# Reading a minibinder interface, one substitution at a time

The target is an HTH hxlR-type domain-containing protein from Terrisporobacter.

Target sequence: MNSHHDIVNMENNFHPIRGKYKSSIVYNLSTGRKRFTALQRSIGQISHKVLCEKLKELESDNLINKEYFYEYPPRVEYFLTSKGYEYAKLIKQFELLT

Starting minibinder, 80 residues: MRLERLVDRVERELERLRQLPPGSPALMRQLRASLRASQAAAREADRAEASGELSPEAAERGRERNRALHREQFGDFPPQ

Folding the sequences together gives this model.
Amino acid sequence: MNSHHDIVNMENNFHPIRGKYKSSIVYNLSTGRKRFTALQRSIGQISHKVLCEKLKELESDNLINKEYFYEYPPRVEYFLTSKGYEYAKLIKQFELLT
Amino acid sequence: MRLERLVDRVERELERLRQLPPGSPALMRQLRASLRASQAAAREADRAEASGELSPEAAERGRERNRALHREQFGDFPPQ
């Protein structure tokens, strides 16, 4: 049986902490609030579209939020929620096991 | 042998994360359980190497397998 759907589901990044981009975003925000472009630079090889998608997923899972600053020029900053910080701490512990 | 069993445990614990709902308390509990398993494997690698039970090369193979499981689950951590 061709299990293309199973393979796609196994590689799907819908899980809040699964996948390199979601974990990397959470990890990068653990050091403070960041604008979209700063996150993109910190993560490296991620397209604007994919980063946007992952941020929406993380926001819907209540791991991050964003704040609009209606200043000149306007900006948006992303930050971890309390739940996001809990996940970031655990993910960091895995990194420290070298 | 003991190190291998502990790293096998890490693999099983990390796999269980895939079955849990995003943002759930069960997911958090499973993350903590997975972390405990990874810590136990890391401690065993250090203990077995220090006692001479494992060569430095054998201990490092266990550590690398443990880290590879982490990367598979969480992706690469950003470079400093």
């Amino acid at each position: 049986m061709n299990s293309h759907h199973d393979i796609v589901n196994m590689e799907n990044n819908f899980h809040p902490i699964r996948g390199k981009y979601k974990s990397s975003i959470v990890y990068n925000l653990s050091t403070g609030r960041k604008r979209f472009t700063a996150l993109q630079r910190s993560i490296g090889q991620i397209s604007h579209k994919v980063l946007c998608e992952k941020l929406k997923e993380l926001e819907s899972d209540n791991l991050i939020n964003k704040e609009y600053f209606y200043e000149y020029p306007p900006r948006v900053e992303y930050f971890l929620t309390s739940k996001g910080y809990e996940y970031a701490k655990l993910i960091k512990q895995f990194e420290l096991l070298t | 042998m003991r190190l291998e069993r502990l790293v096998d445990r890490v693999e099983r614990e990390l796999e269980r994360l895939r079955q849990l709902p995003p943002g759930s308390p069960a997911l958090m509990r499973q993350l903590r359980a997975s972390l405990r398993a990874s810590q136990a494997a890391a401690r065993e690698a250090d203990r077995a190497e220090a006692s001479g039970e494992l060569s430095p090369e054998a201990a490092e193979r266990g550590r690398e397998r443990n880290r590879a499981l982490h990367r598979e689950q969480f992706g690469d951590f950003p470079p400093q």

The site lies mainly along the target's last helix, where Tyr87, Leu90, Ile91, Phe94 and Leu97 form a largely hydrophobic strip. The binder covers it chiefly with its second and third helices and its tail loop. All structures here are computed, and every outcome comes from comparing predicted interfaces, with nothing measured. Each trial starts from the working design, meaning the best variant so far, and every substitution is in the binder.

## Trial 1

Problem: Binder Leu35, in helix 2, rests against target Gln93 and Phe94. If we introduce L35M, should we expect the binder to improve?

Solution: No, expect a large decline, so Leu35 stays. The variant cannot be placed reliably on the target, which leaves its contacts unknown. Branched leucine may fit here in a way that longer, more flexible methionine cannot.

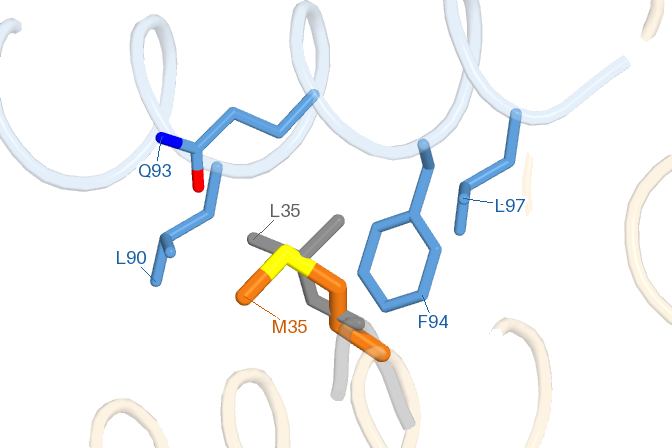
L35M beside target Leu90, Gln93, Phe94 and Leu97, with the old side chain gray, the new one orange and target residues blue. The close-ups each come from a single predicted structure, whose polar contacts are dashed; the text follows the consensus of the predictions, so the two can differ.

## Trial 2

Problem: Binder His70, in helix 3, lies against target Phe94 and Leu97. Is H70I likely to strengthen binding?

Solution: Yes, stronger binding is predicted, and H70I enters the working design. Ile70 keeps both partners and reaches target Thr98. Binder Arg67 gains target Leu97 but loses its hydrogen bond to the Thr98 backbone, while binder Ser38 leaves Phe94. A nonpolar side chain probably suits this greasy patch better than histidine.

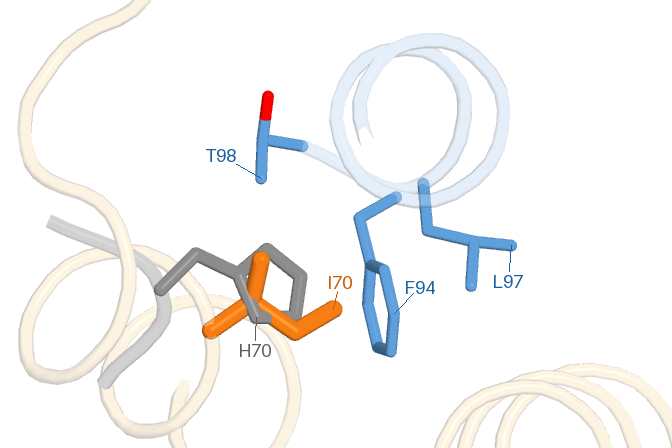
H70I beside target Phe94, Leu97 and Thr98.

## Trial 3

Problem: Binder Phe77, in the tail loop, covers target Ile91, Phe94 and Glu95. Does the F77A variant gain or lose affinity?

Solution: Neither; predicted affinity is about the same, and Phe77 stays. Ala77 only grazes target Lys20, and binder Pro78 loses target Tyr27. The contacts do not explain why shedding so much packing costs so little.

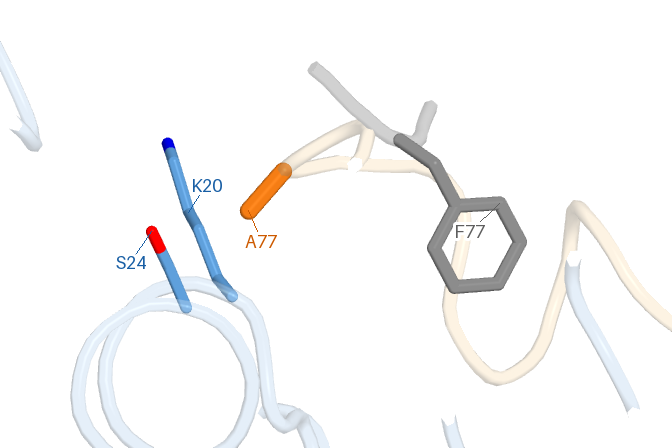
F77A near target Lys20 and Ser24, with the old binder laid onto the new pose.

## Trial 4

Problem: Binder Pro22, in the loop before helix 2, brushes target Asp61, while binder Met28, within that helix, meets target Glu86 and Tyr87. Following P22F+M28L, how does the binder compare with the working design?

Solution: It is predicted to bind better, and both substitutions carry forward. Phe22 nestles against target Lys22, Leu58, Leu63 and Tyr87, while Leu28 keeps only Tyr87. Binder Arg18 and Phe77 gain target Pro16 and Thr98, respectively. The new ring plausibly extends the hydrophobic interface, but this trial cannot apportion credit between the substitutions.

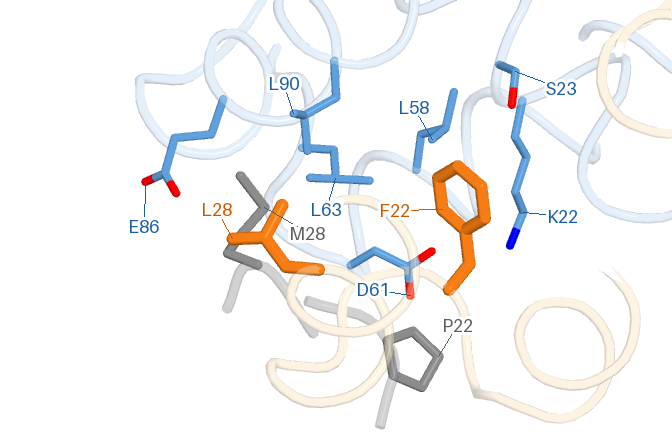
P22F+M28L among target Lys22, Ser23, Leu58, Asp61, Leu63, Glu86 and Leu90.

## Trial 5

Problem: Binder Leu27, in helix 2, leans on target Tyr87. If we introduce L27H, should we expect an improvement?

Solution: Yes, improvement is expected, and L27H joins the working design. His27 keeps the packing and adds a hydrogen bond to Tyr87. Binder Leu28 gains a backbone hydrogen bond with the same tyrosine, while binder Arg18 loses target Pro16. A flat, polar ring may complement both the ring and the hydroxyl of tyrosine.

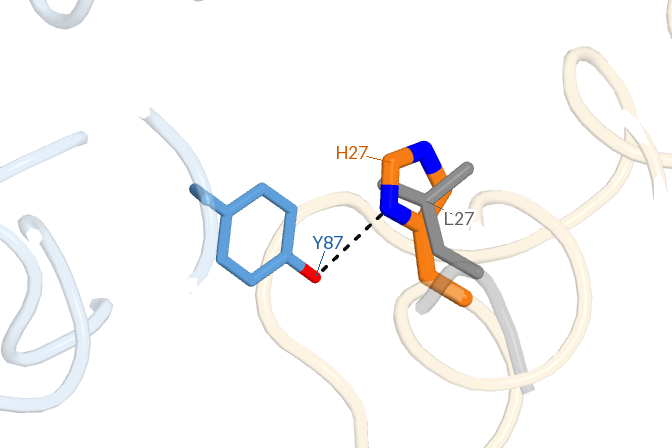
L27H beside target Tyr87.

## Trial 6

Problem: Binder His27 now both touches and hydrogen-bonds to target Tyr87. Is H27V likely to strengthen binding?

Solution: No, weaker binding is predicted, so His27 stays. Val27 still touches Tyr87, but the hydrogen bonds from binder positions 27 and 28 disappear. Packing shifts too, with binder Ser34 replacing Leu31 against target Phe94. Like leucine, valine offers neither a ring nor a polar group, which may make it a poorer partner for tyrosine.

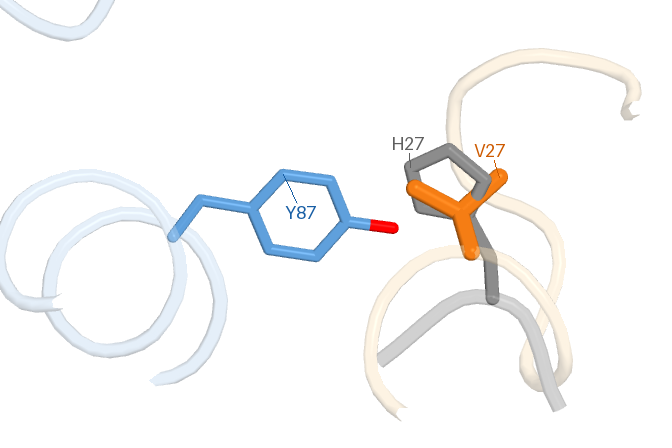
H27V beside target Tyr87.

## Trial 7

Problem: Binder Ser38, in helix 2, touches target Phe94 in the working design. Does the S38A variant gain or lose affinity?

Solution: Neither; computed affinity is conserved, and Ser38 stays. Ala38 makes the same contact, suggesting that the serine hydroxyl adds little and another small side chain serves equally well.

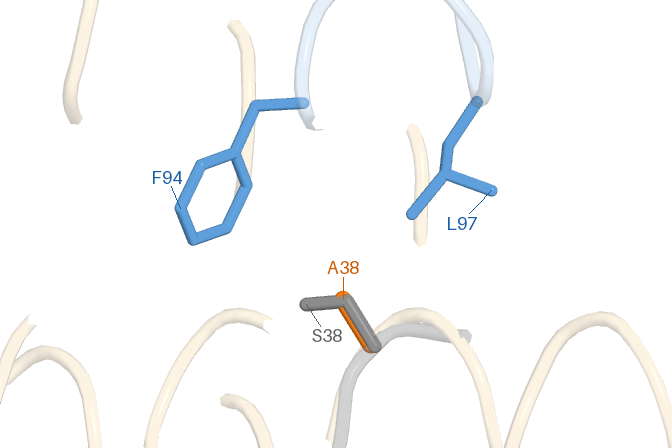
S38A beside target Phe94 and Leu97.

## Trial 8

Problem: Binder Phe22 sits against target Lys22, Leu58, Leu63 and Tyr87, and binder Ser38 against target Phe94. Following F22P+S38V, how does binding compare?

Solution: It is predicted to be worse, and neither substitution is kept. Pro22 only skims target Asp61 and Tyr87. Val38 reaches target Leu97 as well as Phe94, while binder Gln39 loses Leu97. Removing the ring is a plausible cause, although crowding by valine could also contribute.

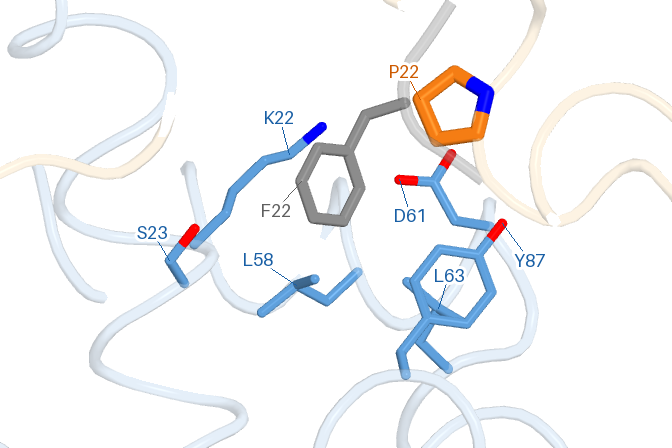
F22P among target Lys22, Ser23, Leu58, Asp61, Leu63 and Tyr87.

## Trial 9

Problem: Binder Arg67, in helix 3, lies along target Leu97 and Thr98. If we introduce R67K, should we expect the binder to improve?

Solution: No, expect no meaningful change, and Arg67 stays. Lys67 keeps the same partners, probably because both side chains offer a long hydrocarbon stem beneath a positive tip.

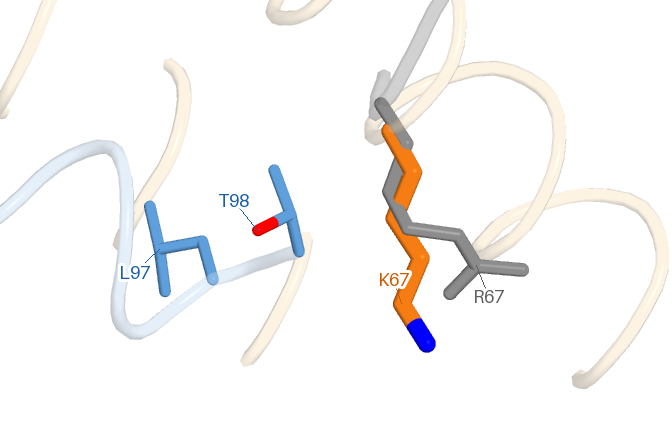
R67K beside target Leu97 and Thr98.

## Trial 10

Problem: Binder Gln73, in helix 3, just reaches target Lys20. Is Q73M likely to strengthen binding?

Solution: No, the predicted effect is neutral, so Gln73 stays. Met73 hardly meets Lys20 either, although binder Leu14 gains contact with target Phe94. Position 73 seems too peripheral to bury a hydrophobic side chain usefully.

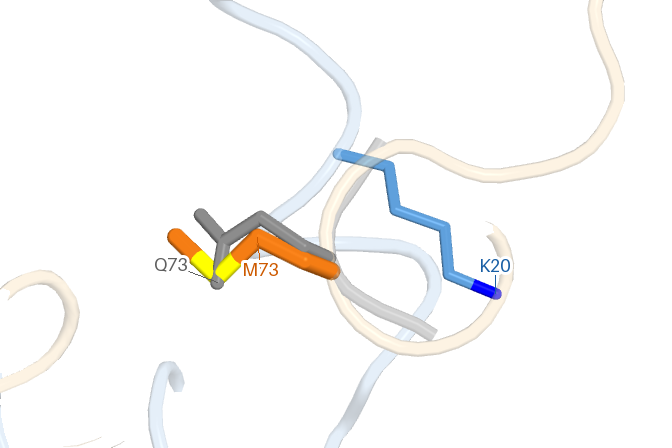
Q73M near target Lys20.

## Trial 11

Problem: Binder Glu72, in helix 3, grazes target Pro16 and Lys20. Does the E72Y variant gain or lose affinity?

Solution: Neither; modelled affinity holds steady, and Glu72 stays. Tyr72 finds no lasting partner, while binder Leu14 again picks up target Phe94. The ring apparently has no surface to settle on.

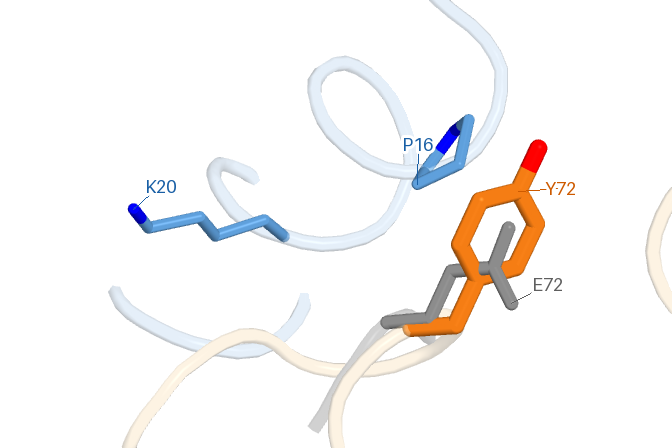
E72Y near target Pro16 and Lys20.

## Trial 12

Problem: Binder Glu72 carries a negative charge at the fringe of target Pro16 and Lys20. Following E72Q, how does the binder compare with the working design?

Solution: It is predicted to bind comparably, and Glu72 remains. Gln72 still brushes Lys20. Because glutamine keeps roughly the shape while removing the charge, any attraction to that lysine probably matters little.

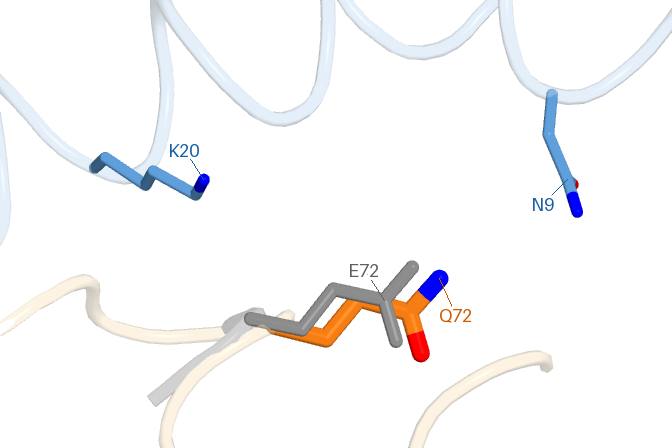
E72Q near target Asn9 and Lys20.

## Trial 13

Problem: Binder Gln73 makes only glancing contact with target Lys20. If we introduce Q73Y, should we expect an improvement?

Solution: No, expect much the same binding, so Gln73 stays. Tyr73 skims target Lys20 and Ser23 without settling against either. As with methionine, the side chain seems to remain at the rim.

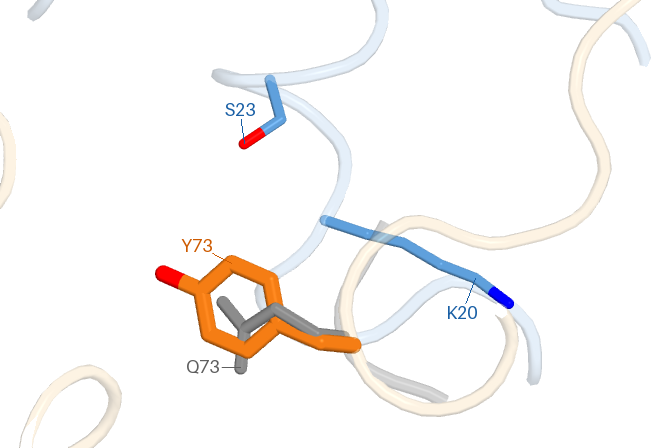
Q73Y near target Lys20 and Ser23.

## Trial 14

Problem: Binder His27 offers target Tyr87 a ring and a hydrogen bond. Is H27Y likely to strengthen binding?

Solution: No, the prediction is neutral, and His27 stays. The new tyrosine lies against Tyr87, which loses its hydrogen bonds with binder positions 27 and 28 and its contact with binder Leu31. However, binder Ser24 gains a backbone hydrogen bond to Tyr87, and binder Phe22 reaches target Val26. Histidine's hydrogen bond thus appears replaceable, perhaps because a ring remains and nearby contacts compensate.

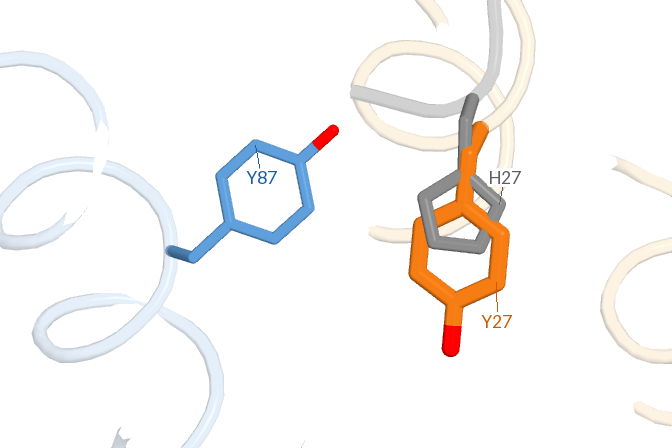
H27Y beside target Tyr87.

## Trial 15

Problem: Binder Arg18, in helix 1, has no consistent partner on the target. Does the R18N variant gain or lose affinity?

Solution: Neither; predicted affinity is essentially unchanged, and Arg18 stays. Asn18 also finds no stable contact, so length and charge here probably have little bearing on the interface.

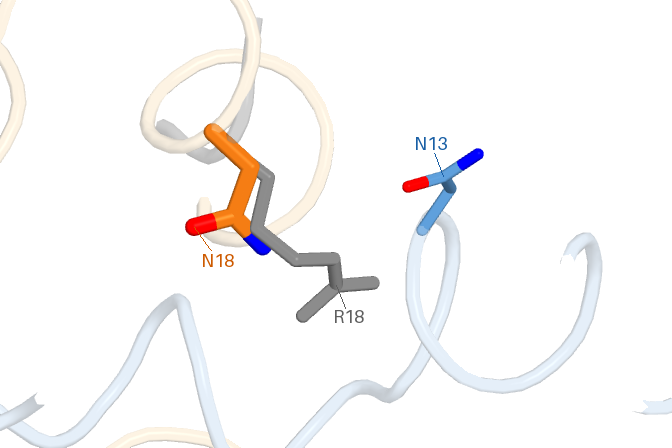
R18N near target Asn13.

## Trial 16

Problem: In helix 2, binder His27 rests on and hydrogen-bonds to target Tyr87, and binder Ser38 meets target Phe94. Following H27F+S38Y, how does binding compare?

Solution: It is predicted to be far worse, and neither substitution is kept. Phe27 touches Tyr87 without the hydrogen bond. Tyr38 contacts target Phe94 and Leu97 and hydrogen-bonds to the Leu97 backbone, while binder Arg67 and Ile70 both lose Leu97. The bulky tyrosine may displace helix 3 from that residue, but its effect cannot be separated from the loss of polarity at position 27.

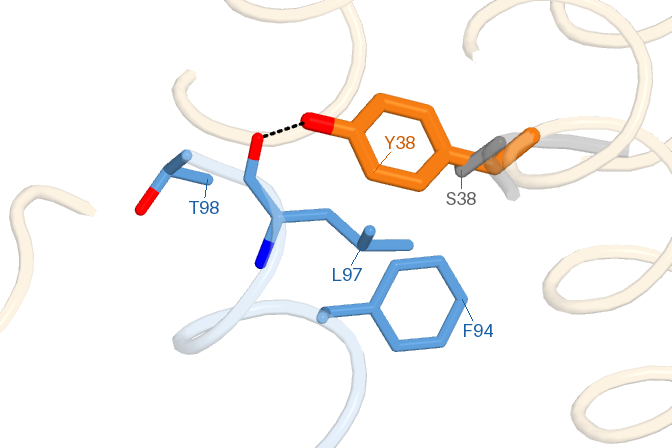
S38Y beside target Phe94, Leu97 and Thr98.

## Trial 17

Problem: Binder Leu28, in helix 2, meets target Tyr87 through packing and a backbone hydrogen bond. If we introduce L28Y, should we expect the binder to improve?

Solution: No, expect no meaningful change, so Leu28 stays. Tyr28 keeps those interactions and spreads onto target Glu86 and Leu90, but binder Arg32 loses its salt bridge with Glu86. The gain and loss may cancel.

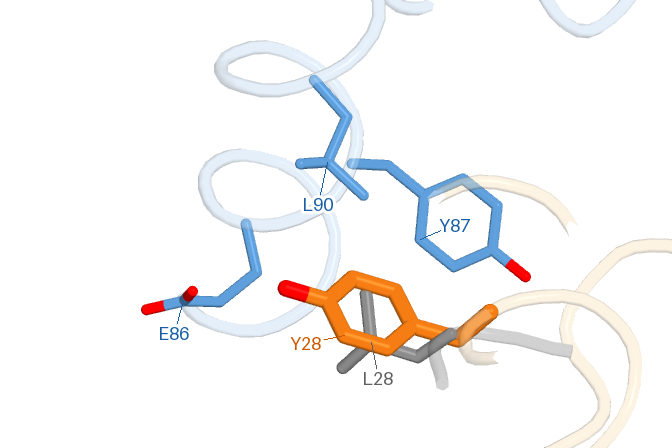
L28Y beside target Glu86, Tyr87 and Leu90.

## What this target wants

The best design overall is the one from trial 5, carrying P22F+L27H+M28L+H70I. It is predicted to bind far better than the start, and its interface is modelled with confidence.

Final sequence: MRLERLVDRVERELERLRQLPFGSPAHLRQLRASLRASQAAAREADRAEASGELSPEAAERGRERNRALIREQFGDFPPQ

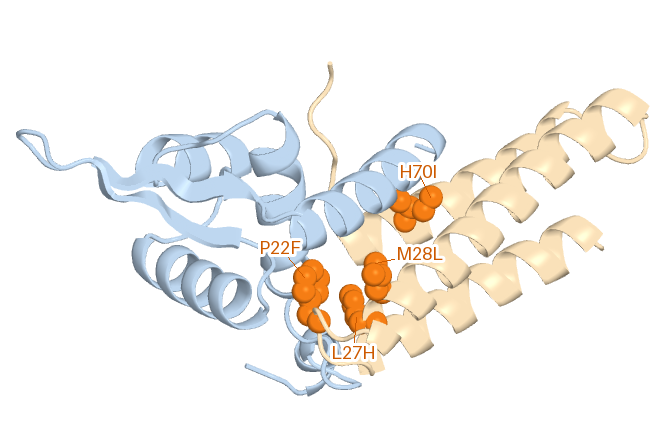
The final complex, with the target pale blue, the binder pale orange and side chains that differ from the start as orange spheres.

The predictions favor well-fitted hydrophobic side chains around target Phe94, supplied by binder Leu31, Leu35, Ile70 and Phe74. Isoleucine outranks histidine at position 70, and leucine far outranks methionine at 35. Positions 31 and 74 are untested.

Around target Tyr87, they favor a ring with a polar group at binder position 27, either histidine or tyrosine. They also favor Phe22, which reaches target Leu58 and Leu63, though it is only ever changed alongside another substitution. Binder position 28 accepts leucine or tyrosine.

The choices to avoid, on these predictions, are methionine at 35 and leucine or valine at 27. Position 38 is safest as serine or alanine, since both paired variants that enlarge it decline. The substitutions tried at binder positions 18, 67, 72, 73 and 77 make little difference, so the place to concentrate is the fit around target Tyr87, Phe94 and Leu97.